# Design review: a minibinder for a Microbacteriaceae DNA alkylation repair protein

The starting design was a helical minibinder of 71 residues, modelled against a DNA alkylation repair protein from Microbacteriaceae, or possibly one domain of it.

Target sequence: MVKRFRGLGFDEIDALLDDAEHEHRLAGLLLLNEAARRDPATTAERYLAAVRRGRVNNWDLVDASAPYALGDWLYDRDRSVLDELAASPVLWERRVAVIATYAFLKRGDASTTLALAERLLGDREDLIHKAVGWMLREAGARVSREALLGFLDVHAARMPRTMLSYATEHLAPEVRAAYRAMR

Starting design: QFFDFFDDDEYFEDLIELLKAALEYFRKIRKNGGSGDDDEARRLFREFVKRFKNGDLDEDFMEEMMEFFSR

A model of the two together, with the target as the first chain:
Amino acid sequence: MVKRFRGLGFDEIDALLDDAEHEHRLAGLLLLNEAARRDPATTAERYLAAVRRGRVNNWDLVDASAPYALGDWLYDRDRSVLDELAASPVLWERRVAVIATYAFLKRGDASTTLALAERLLGDREDLIHKAVGWMLREAGARVSREALLGFLDVHAARMPRTMLSYATEHLAPEVRAAYRAMR
Amino acid sequence: QFFDFFDDDEYFEDLIELLKAALEYFRKIRKNGGSGDDDEARRLFREFVKRFKNGDLDEDFMEEMMEFFSR
């Protein structure tokens, strides 16, 4: 006998996102990813509201949600909310902005990743350096190696070292060493 | 890697059904005032989250969890 479990409505998902338990918030975000498949506009609205009220407040919560609950919706729409998030004093809001661009990378568009990466070169948080570096690596791998190398040619000397390390991880060792030497 | 789970529709659907089963189990426990099964359920759910975060969530573990949360 196959049992199908009932889906949750958006108000029930919001209750999970407001829960004190990290694991319950993760569950709510995964259910938002499912909801995005049938109602992406409402999902993006509820996701952003949860982000703004501090409920998406750890790296795993951001990474599991931002491309799917927000990025997929923004792909063919106005992306200015990502600029607002990238300018936020809240670390997790800035990480949401960066990780959401994975949705564009998997569709062959690196433009927002590159623009936010340039904007965030001066960010002081290690978790932002890692997120930006990771998305730059994905831009090179999924969209254009030449676009990644062009970015590195201009910016590698200024890039935080962890960001550069992440961005260059899949490049040939001699290429990686050359960019690392630019300080 | 988090993105691997979402790129495979079958794994994603299995993940979501497991999650719904766990949440329904916790809803039933909450209505009954909690018990010793509550502790084992919470431990198993925390292990699920840990394995999900580490990329160690395999089909065998997901089946074990589904059996637990479906009773």

Three binder helices formed the interface. The first set F2, F3 and F6 against a largely nonpolar surface around target A64 and Y68. The second ran along target A27, L30 and L31, with salt bridges to target E34 and R37. The third lay across target E23, L26, W59 and D60. All structures and binding outcomes here were computed, and none was measured.

## 1. F6H

Binder F6 rested against target L30 and Y68. Histidine in its place was predicted to weaken binding greatly.

H6 kept Y68 but lost L30, and binder F3 came away from target P67, Y102 and W134. A polar ring probably suited this greasy patch poorly and unsettled the first helix.

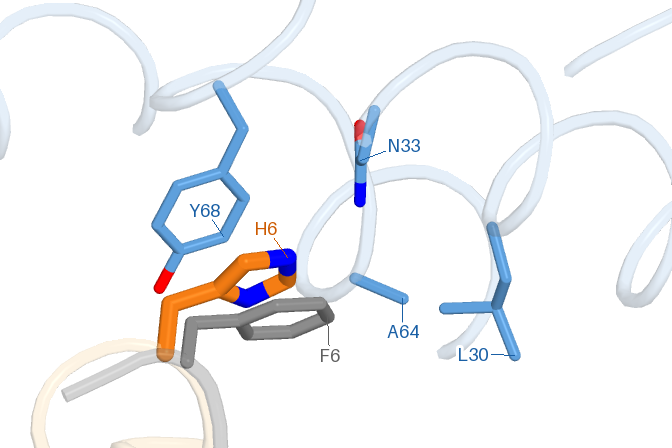
F6H beside target L30, A64 and Y68, with the old side chain gray, the new one orange and target residues blue. Dashes in these pictures mark polar contacts in a single prediction; the text follows the consensus of the predictions, so the two can differ.

## 2. F6Q, R27D, F45K and V49I

In the binder, F6 touched target L30 and Y68, R27 sat near the similarly charged target R6, F45 met target E23, and V49 met target E23 and L26. Judged against the running best, this variant's predicted hold was far looser.

It could not be placed reliably. Trading two phenylalanines for polar residues may have removed too much packing, but no single substitution could be blamed.

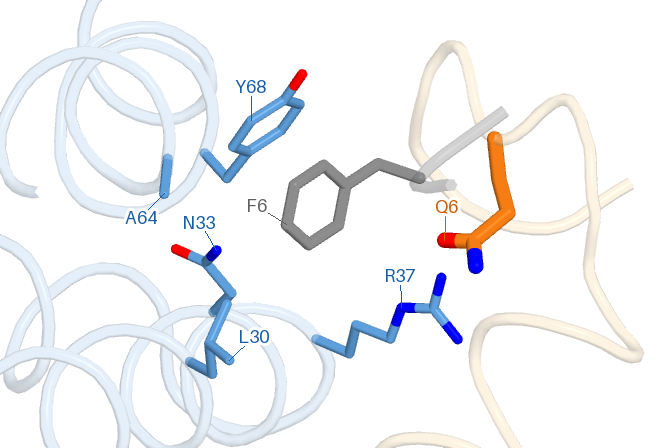
F6Q near target L30, A64 and Y68, with the variant laid onto the earlier design's pose.

## 3. F2Y

Binder F2 nestled among target W59, D60, D63 and A64. Swapped into the running best, tyrosine impaired modelled binding.

Y2 made no lasting contact, and binder K53 lost target W59. The site may have been too closely fitted to phenylalanine to accept an added hydroxyl.

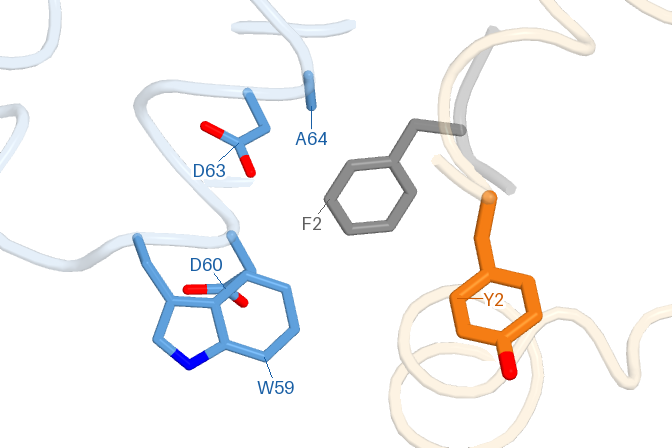
F2Y with target W59, D60, D63 and A64.

## 4. F2H, F3M, D9Y and K53V

Binder F2 occupied the site around target W59, while F3 lay against target P67, Y68, I99, Y102, W134 and M135. Binder D9 and K53 formed salt bridges with target R37 and D60, respectively. Checked in silico, the set looked like a major downgrade.

No dependable binding arrangement emerged. Removing both phenyl rings and both charge pairs was plausibly too much at once, though their individual costs were unresolved.

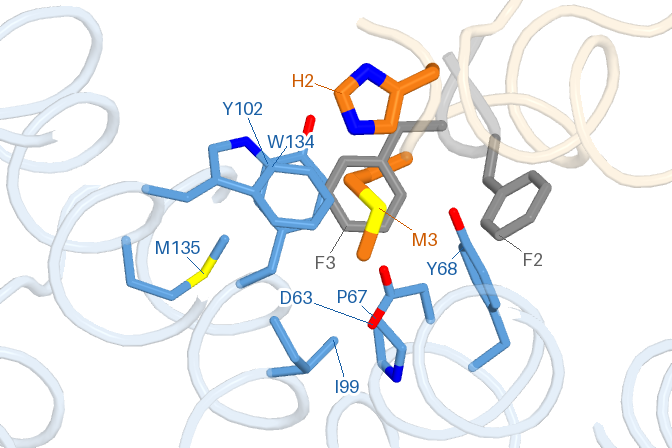
F3M and F2H with target residues including D63, Y68, Y102 and W134.

## 5. D9L

Binder D9 formed a salt bridge with target R37. Leucine here was predicted to strongly disfavor complex formation.

L9 only grazed R37, and binder R46 lost its packing against target E23. Leucine cannot offset an arginine's charge, so the missing salt bridge was the likely cause.

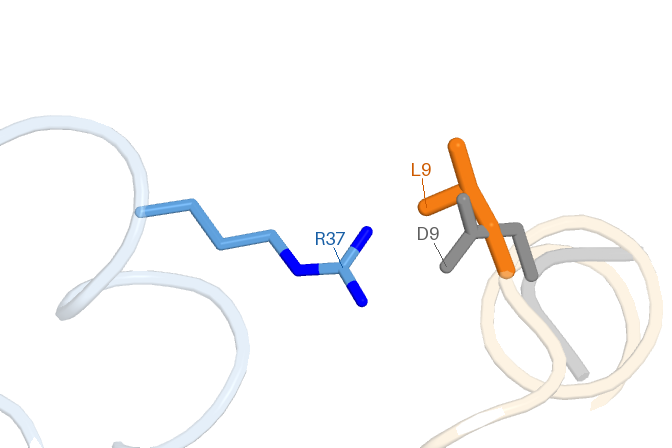
D9L beside target R37.

## 6. R27E

Binder R27 lay close to another positive charge, target R6. Glutamate at this position left predicted binding about as it was, and the running best stood.

E27 found no stable partner. The apparent repulsion may have cost little, since water screens charges at the edge of an interface.

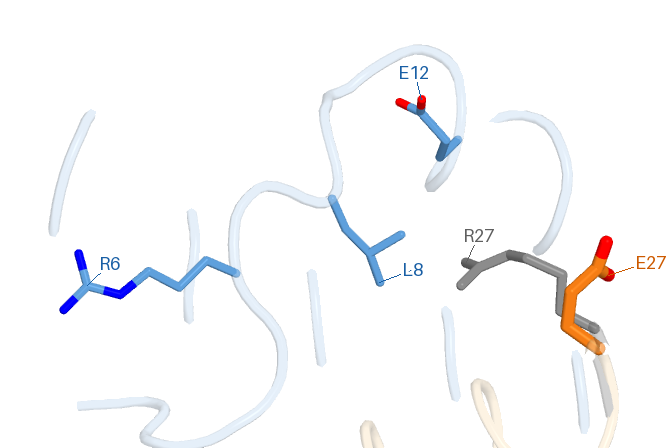
R27E near target R6, L8 and E12.

## 7. F6L

This substitution put leucine where binder F6 met target L30 and Y68. Compared with the running best, the variant's computed grip was far firmer, and F6L was carried forward.

L6 packed against target A64 and Y68, and neighboring binder D7 gained a hydrogen bond to Y68, although binder K53 lost target W59. Unlike histidine or glutamine, leucine kept the position nonpolar, and its smaller bulk probably let the helix seat better.

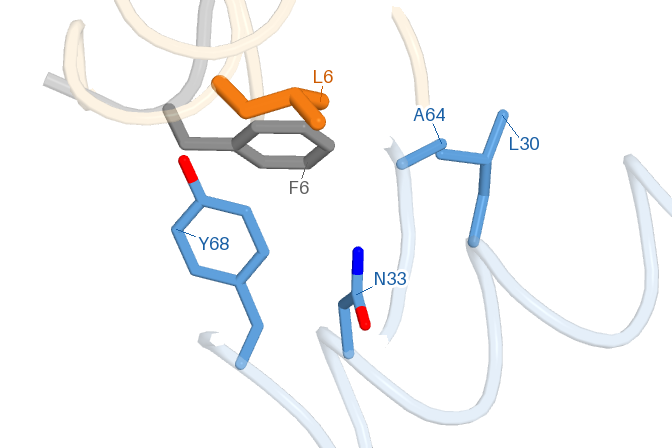
F6L with target L30, N33, A64 and Y68.

## 8. F3Q, F12Y, E17I and K53E

Binder F3 filled the site around target Y102 and W134, and F12 lay on target N33, E34 and R37. Binder E17 brushed target K3, R4 and F5, while K53 paired with target D60. Introduced into the running best, these substitutions severely impaired modelled binding.

Q3 kept Y102 and W134 and hydrogen-bonded to the backbone of target D63, but lost its other packing. Y12 gained backbone hydrogen bonds to target L30 and E34, and I17 had no steady partner. E53 hydrogen-bonded to target H22 but brought a negative charge beside D60. The new bonds apparently could not repay the lost packing and added repulsion.

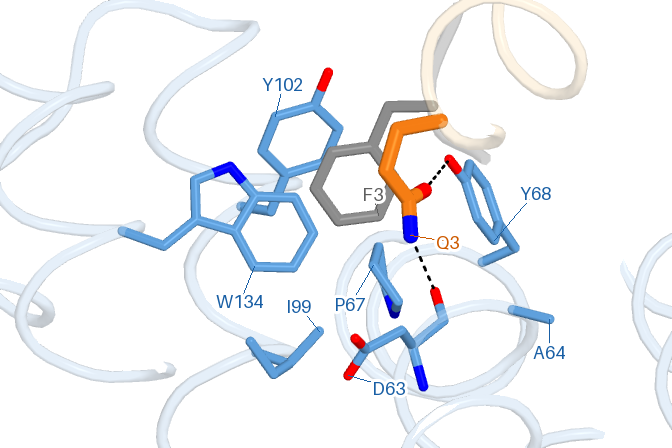
F3Q among target P67, Y68, I99, Y102 and W134.

## 9. F52Q

Binder F52 leaned on target L26 and L30. In the models, glutamine looked like a steep downgrade.

Q52 held no consistent contact, binder F2 lost target W59, and binder A21 lost target F5. A polar amide was probably a poor cover for the leucines, and the ring may also have braced other parts of the interface.

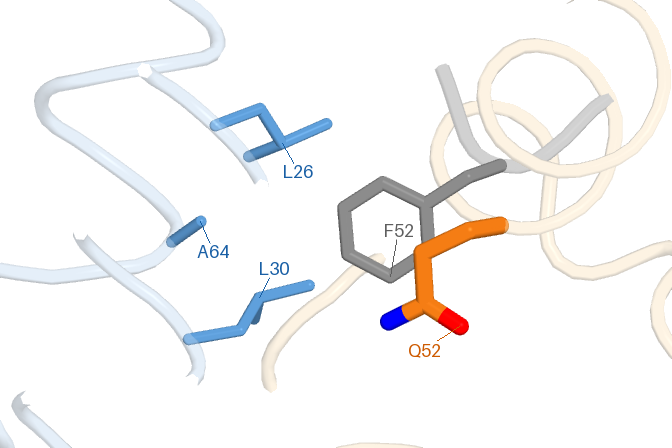
F52Q with target L26, L30 and A64.

## 10. F2L, L19Q, E24I and F45L

Binder F2 sat in the site around target W59, L19 on target A27 and L30, E24 on target F5, and F45 on target E23. Together, the substitutions were expected to disfavor the complex heavily.

The binder shifted. L2 kept only target D63, Q19 moved to target F5 and L31 and hydrogen-bonded to target E34, I24 lost contact, and L45 met target H24. Binder L18 took over target A27 and L30, while binder I16 lost its packing. The second helix seemed to have slipped out of register, with no one substitution identifiable as the cause.

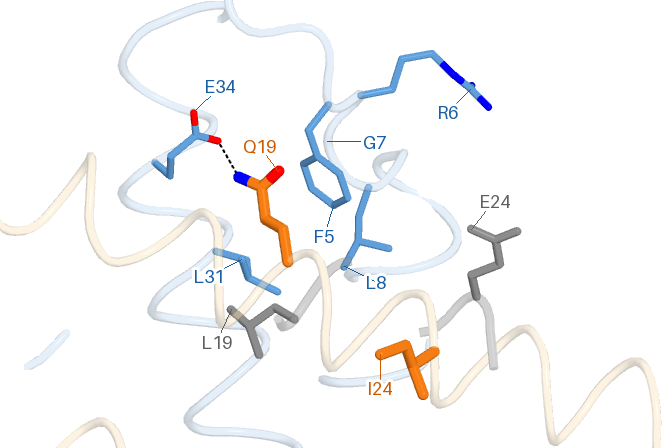
L19Q and E24I near target F5, L31 and E34, with the old binder laid onto the new pose.

## 11. R46K

Binder R46 made only glancing contact with target E23. Lysine left predicted binding essentially unchanged and was not kept.

K46 packed against E23, and binder F45 gained target H24. With the positive charge preserved, these adjustments seemed to matter little.

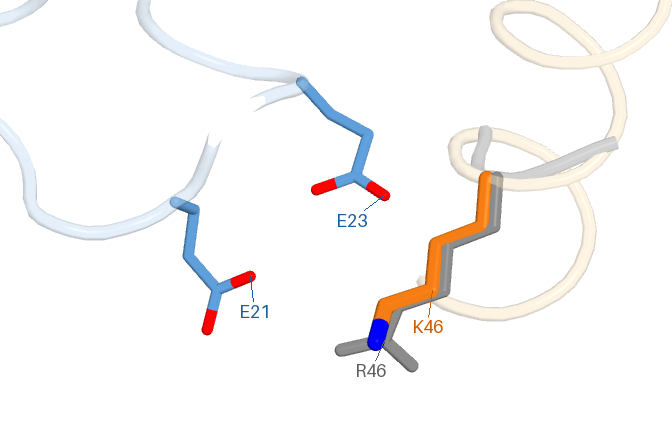
R46K beside target E21 and E23.

## 12. D9E, L19V, K53T and R71Q

Binder D9 paired with target R37, L19 touched target A27 and L30, K53 paired with target D60, and R71 had no regular partner. Against the running best, this variant's predicted hold was firmer, and all four substitutions were carried forward.

E9 preserved the salt bridge, and V19 packed against target A27 and L31. T53 hydrogen-bonded to D60 and packed against both it and target W59. Q71 stayed out of contact, and binder F52 lost target L30. Retaining the acid while shortening the side chains at 19 and 53 may have improved the fit, but the gain belonged to the set.

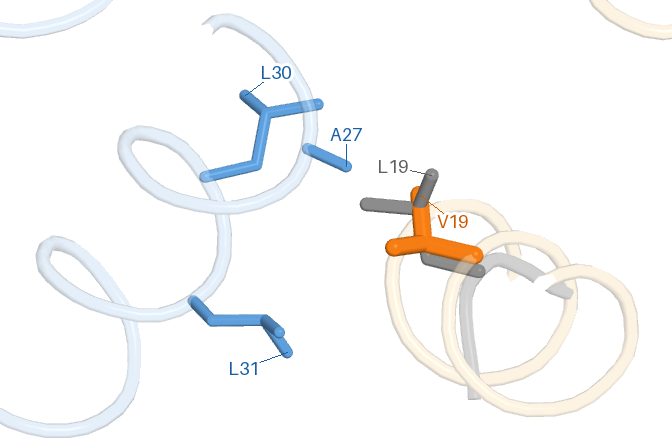
L19V with target A27, L30 and L31.

## 13. F2M

Binder F2 still sat among target W59, D60, D63 and A64. Placing methionine there sharply impaired computed binding.

The models settled on no trustworthy pose. Methionine is nonpolar but flexible, so this result, alongside the tyrosine variant, suggested that the site depended on a plain, rigid phenyl ring.

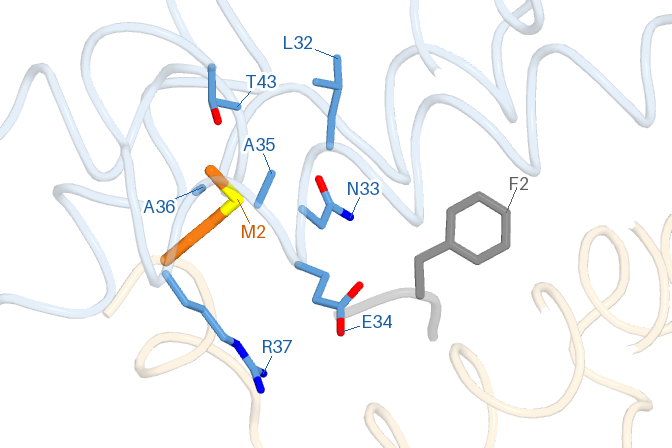
F2M with target N33, E34 and R37, the variant laid onto the earlier design's pose.

## 14. E13D, L15I, E17R and F52Q

Binder E13 skimmed target R37, and E17 skimmed target K3, R4 and F5. Binder L15 rested on target L30, and F52 on target L26 and A64. Evaluated computationally, the combination looked like a large step down.

Its placement was too uncertain to assign contacts. F52Q had fared badly alone and may have been enough, leaving the other substitutions unjudged.

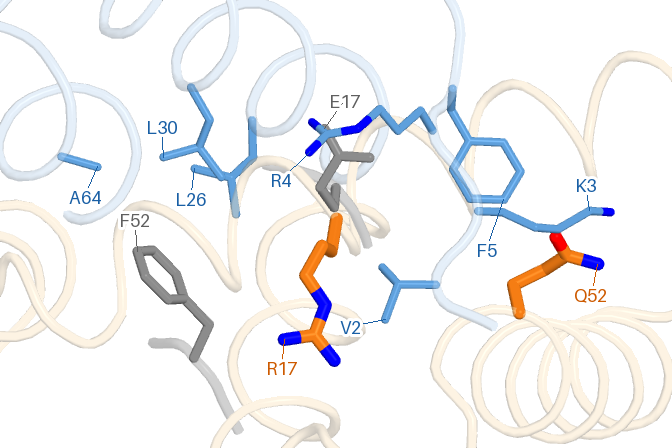
F52Q and E17R with target K3, R4, F5, L26 and A64, the variant laid onto the earlier design's pose.

## 15. D7M, I16F, E17M and M66Y

Binder D7 hydrogen-bonded to target Y68 and Y102 and formed a salt bridge with target K106. Binder I16 lay on target L30, L31 and E34, E17 lightly touched target K3, R4 and F5, and M66 met target F5. The variant was predicted to make complex formation much less favorable.

No convincing pose was found. Methionine could not replace the polar bonds of D7, and the added rings may have crowded the interface, but neither explanation was isolated.

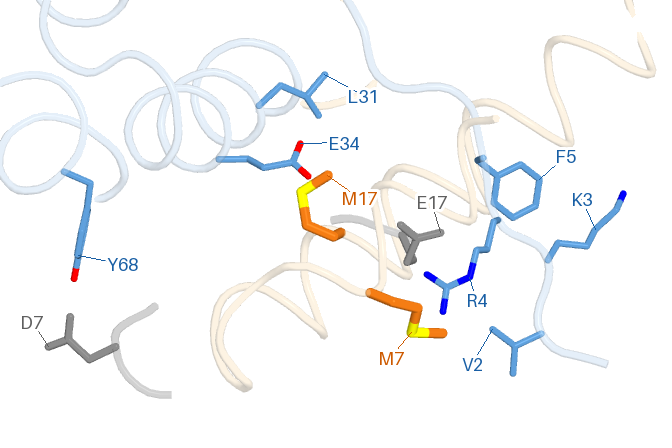
D7M and E17M with target K3, R4, F5 and Y68, the variant laid onto the earlier design's pose.

## 16. R46K

In the current running best, binder R46 formed salt bridges with target E21 and E23 and packed against E23. Lysine again made no clear difference to predicted binding, so arginine stayed.

K46 reproduced those contacts, suggesting that either long, positive side chain could serve.

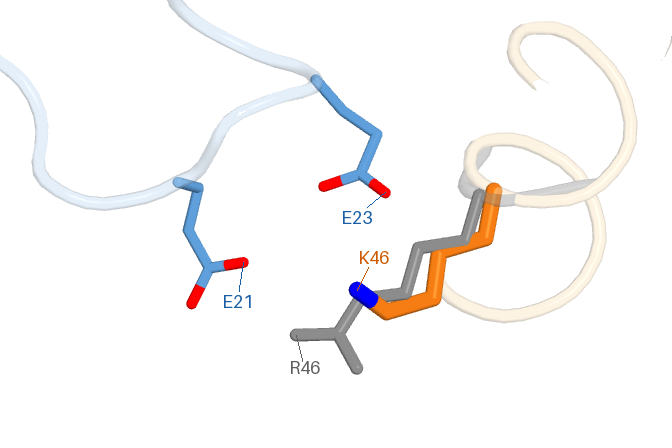
R46K with target E21 and E23.

## The best design and what the target favored

The best design came from variant 12 and carried F6L, D9E, L19V, K53T and R71Q. Its interface was modelled with confidence, and its predicted binding was far better than that of the start.

Final design: QFFDFLDDEEYFEDLIELVKAALEYFRKIRKNGGSGDDDEARRLFREFVKRFTNGDLDEDFMEEMMEFFSQ

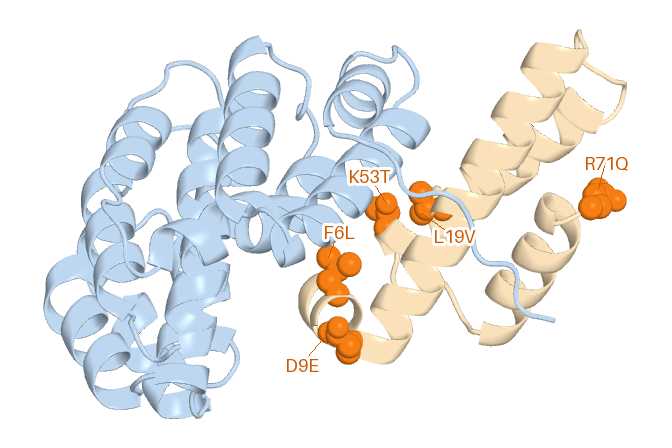
The final complex, with the target pale blue, the binder pale orange and side chains that differ from the start as orange spheres.

The predictions favored phenylalanine at binder position 2, beside target W59, and at 52, over target L26, along with leucine at 6, against target A64 and Y68. Binder F3 filled the aromatic site around target Y102 and W134, and F12, L15, I16 and V19 covered the stretch from target A27 to R37. These were worth keeping nonpolar, although none was varied alone.

Around that core, the models favored an acid at binder position 9 for target R37. They also placed binder D7 against target Y68, Y102 and K106, binder K20 against target E34, and binder T53 against target W59 and D60. Binder position 46 accepted arginine or lysine, and 27 tolerated a charge reversal.

The predictions argued against polar residues at binder positions 6 and 52, against losing the acid at 9, and against replacing binder F2, even with tyrosine or methionine.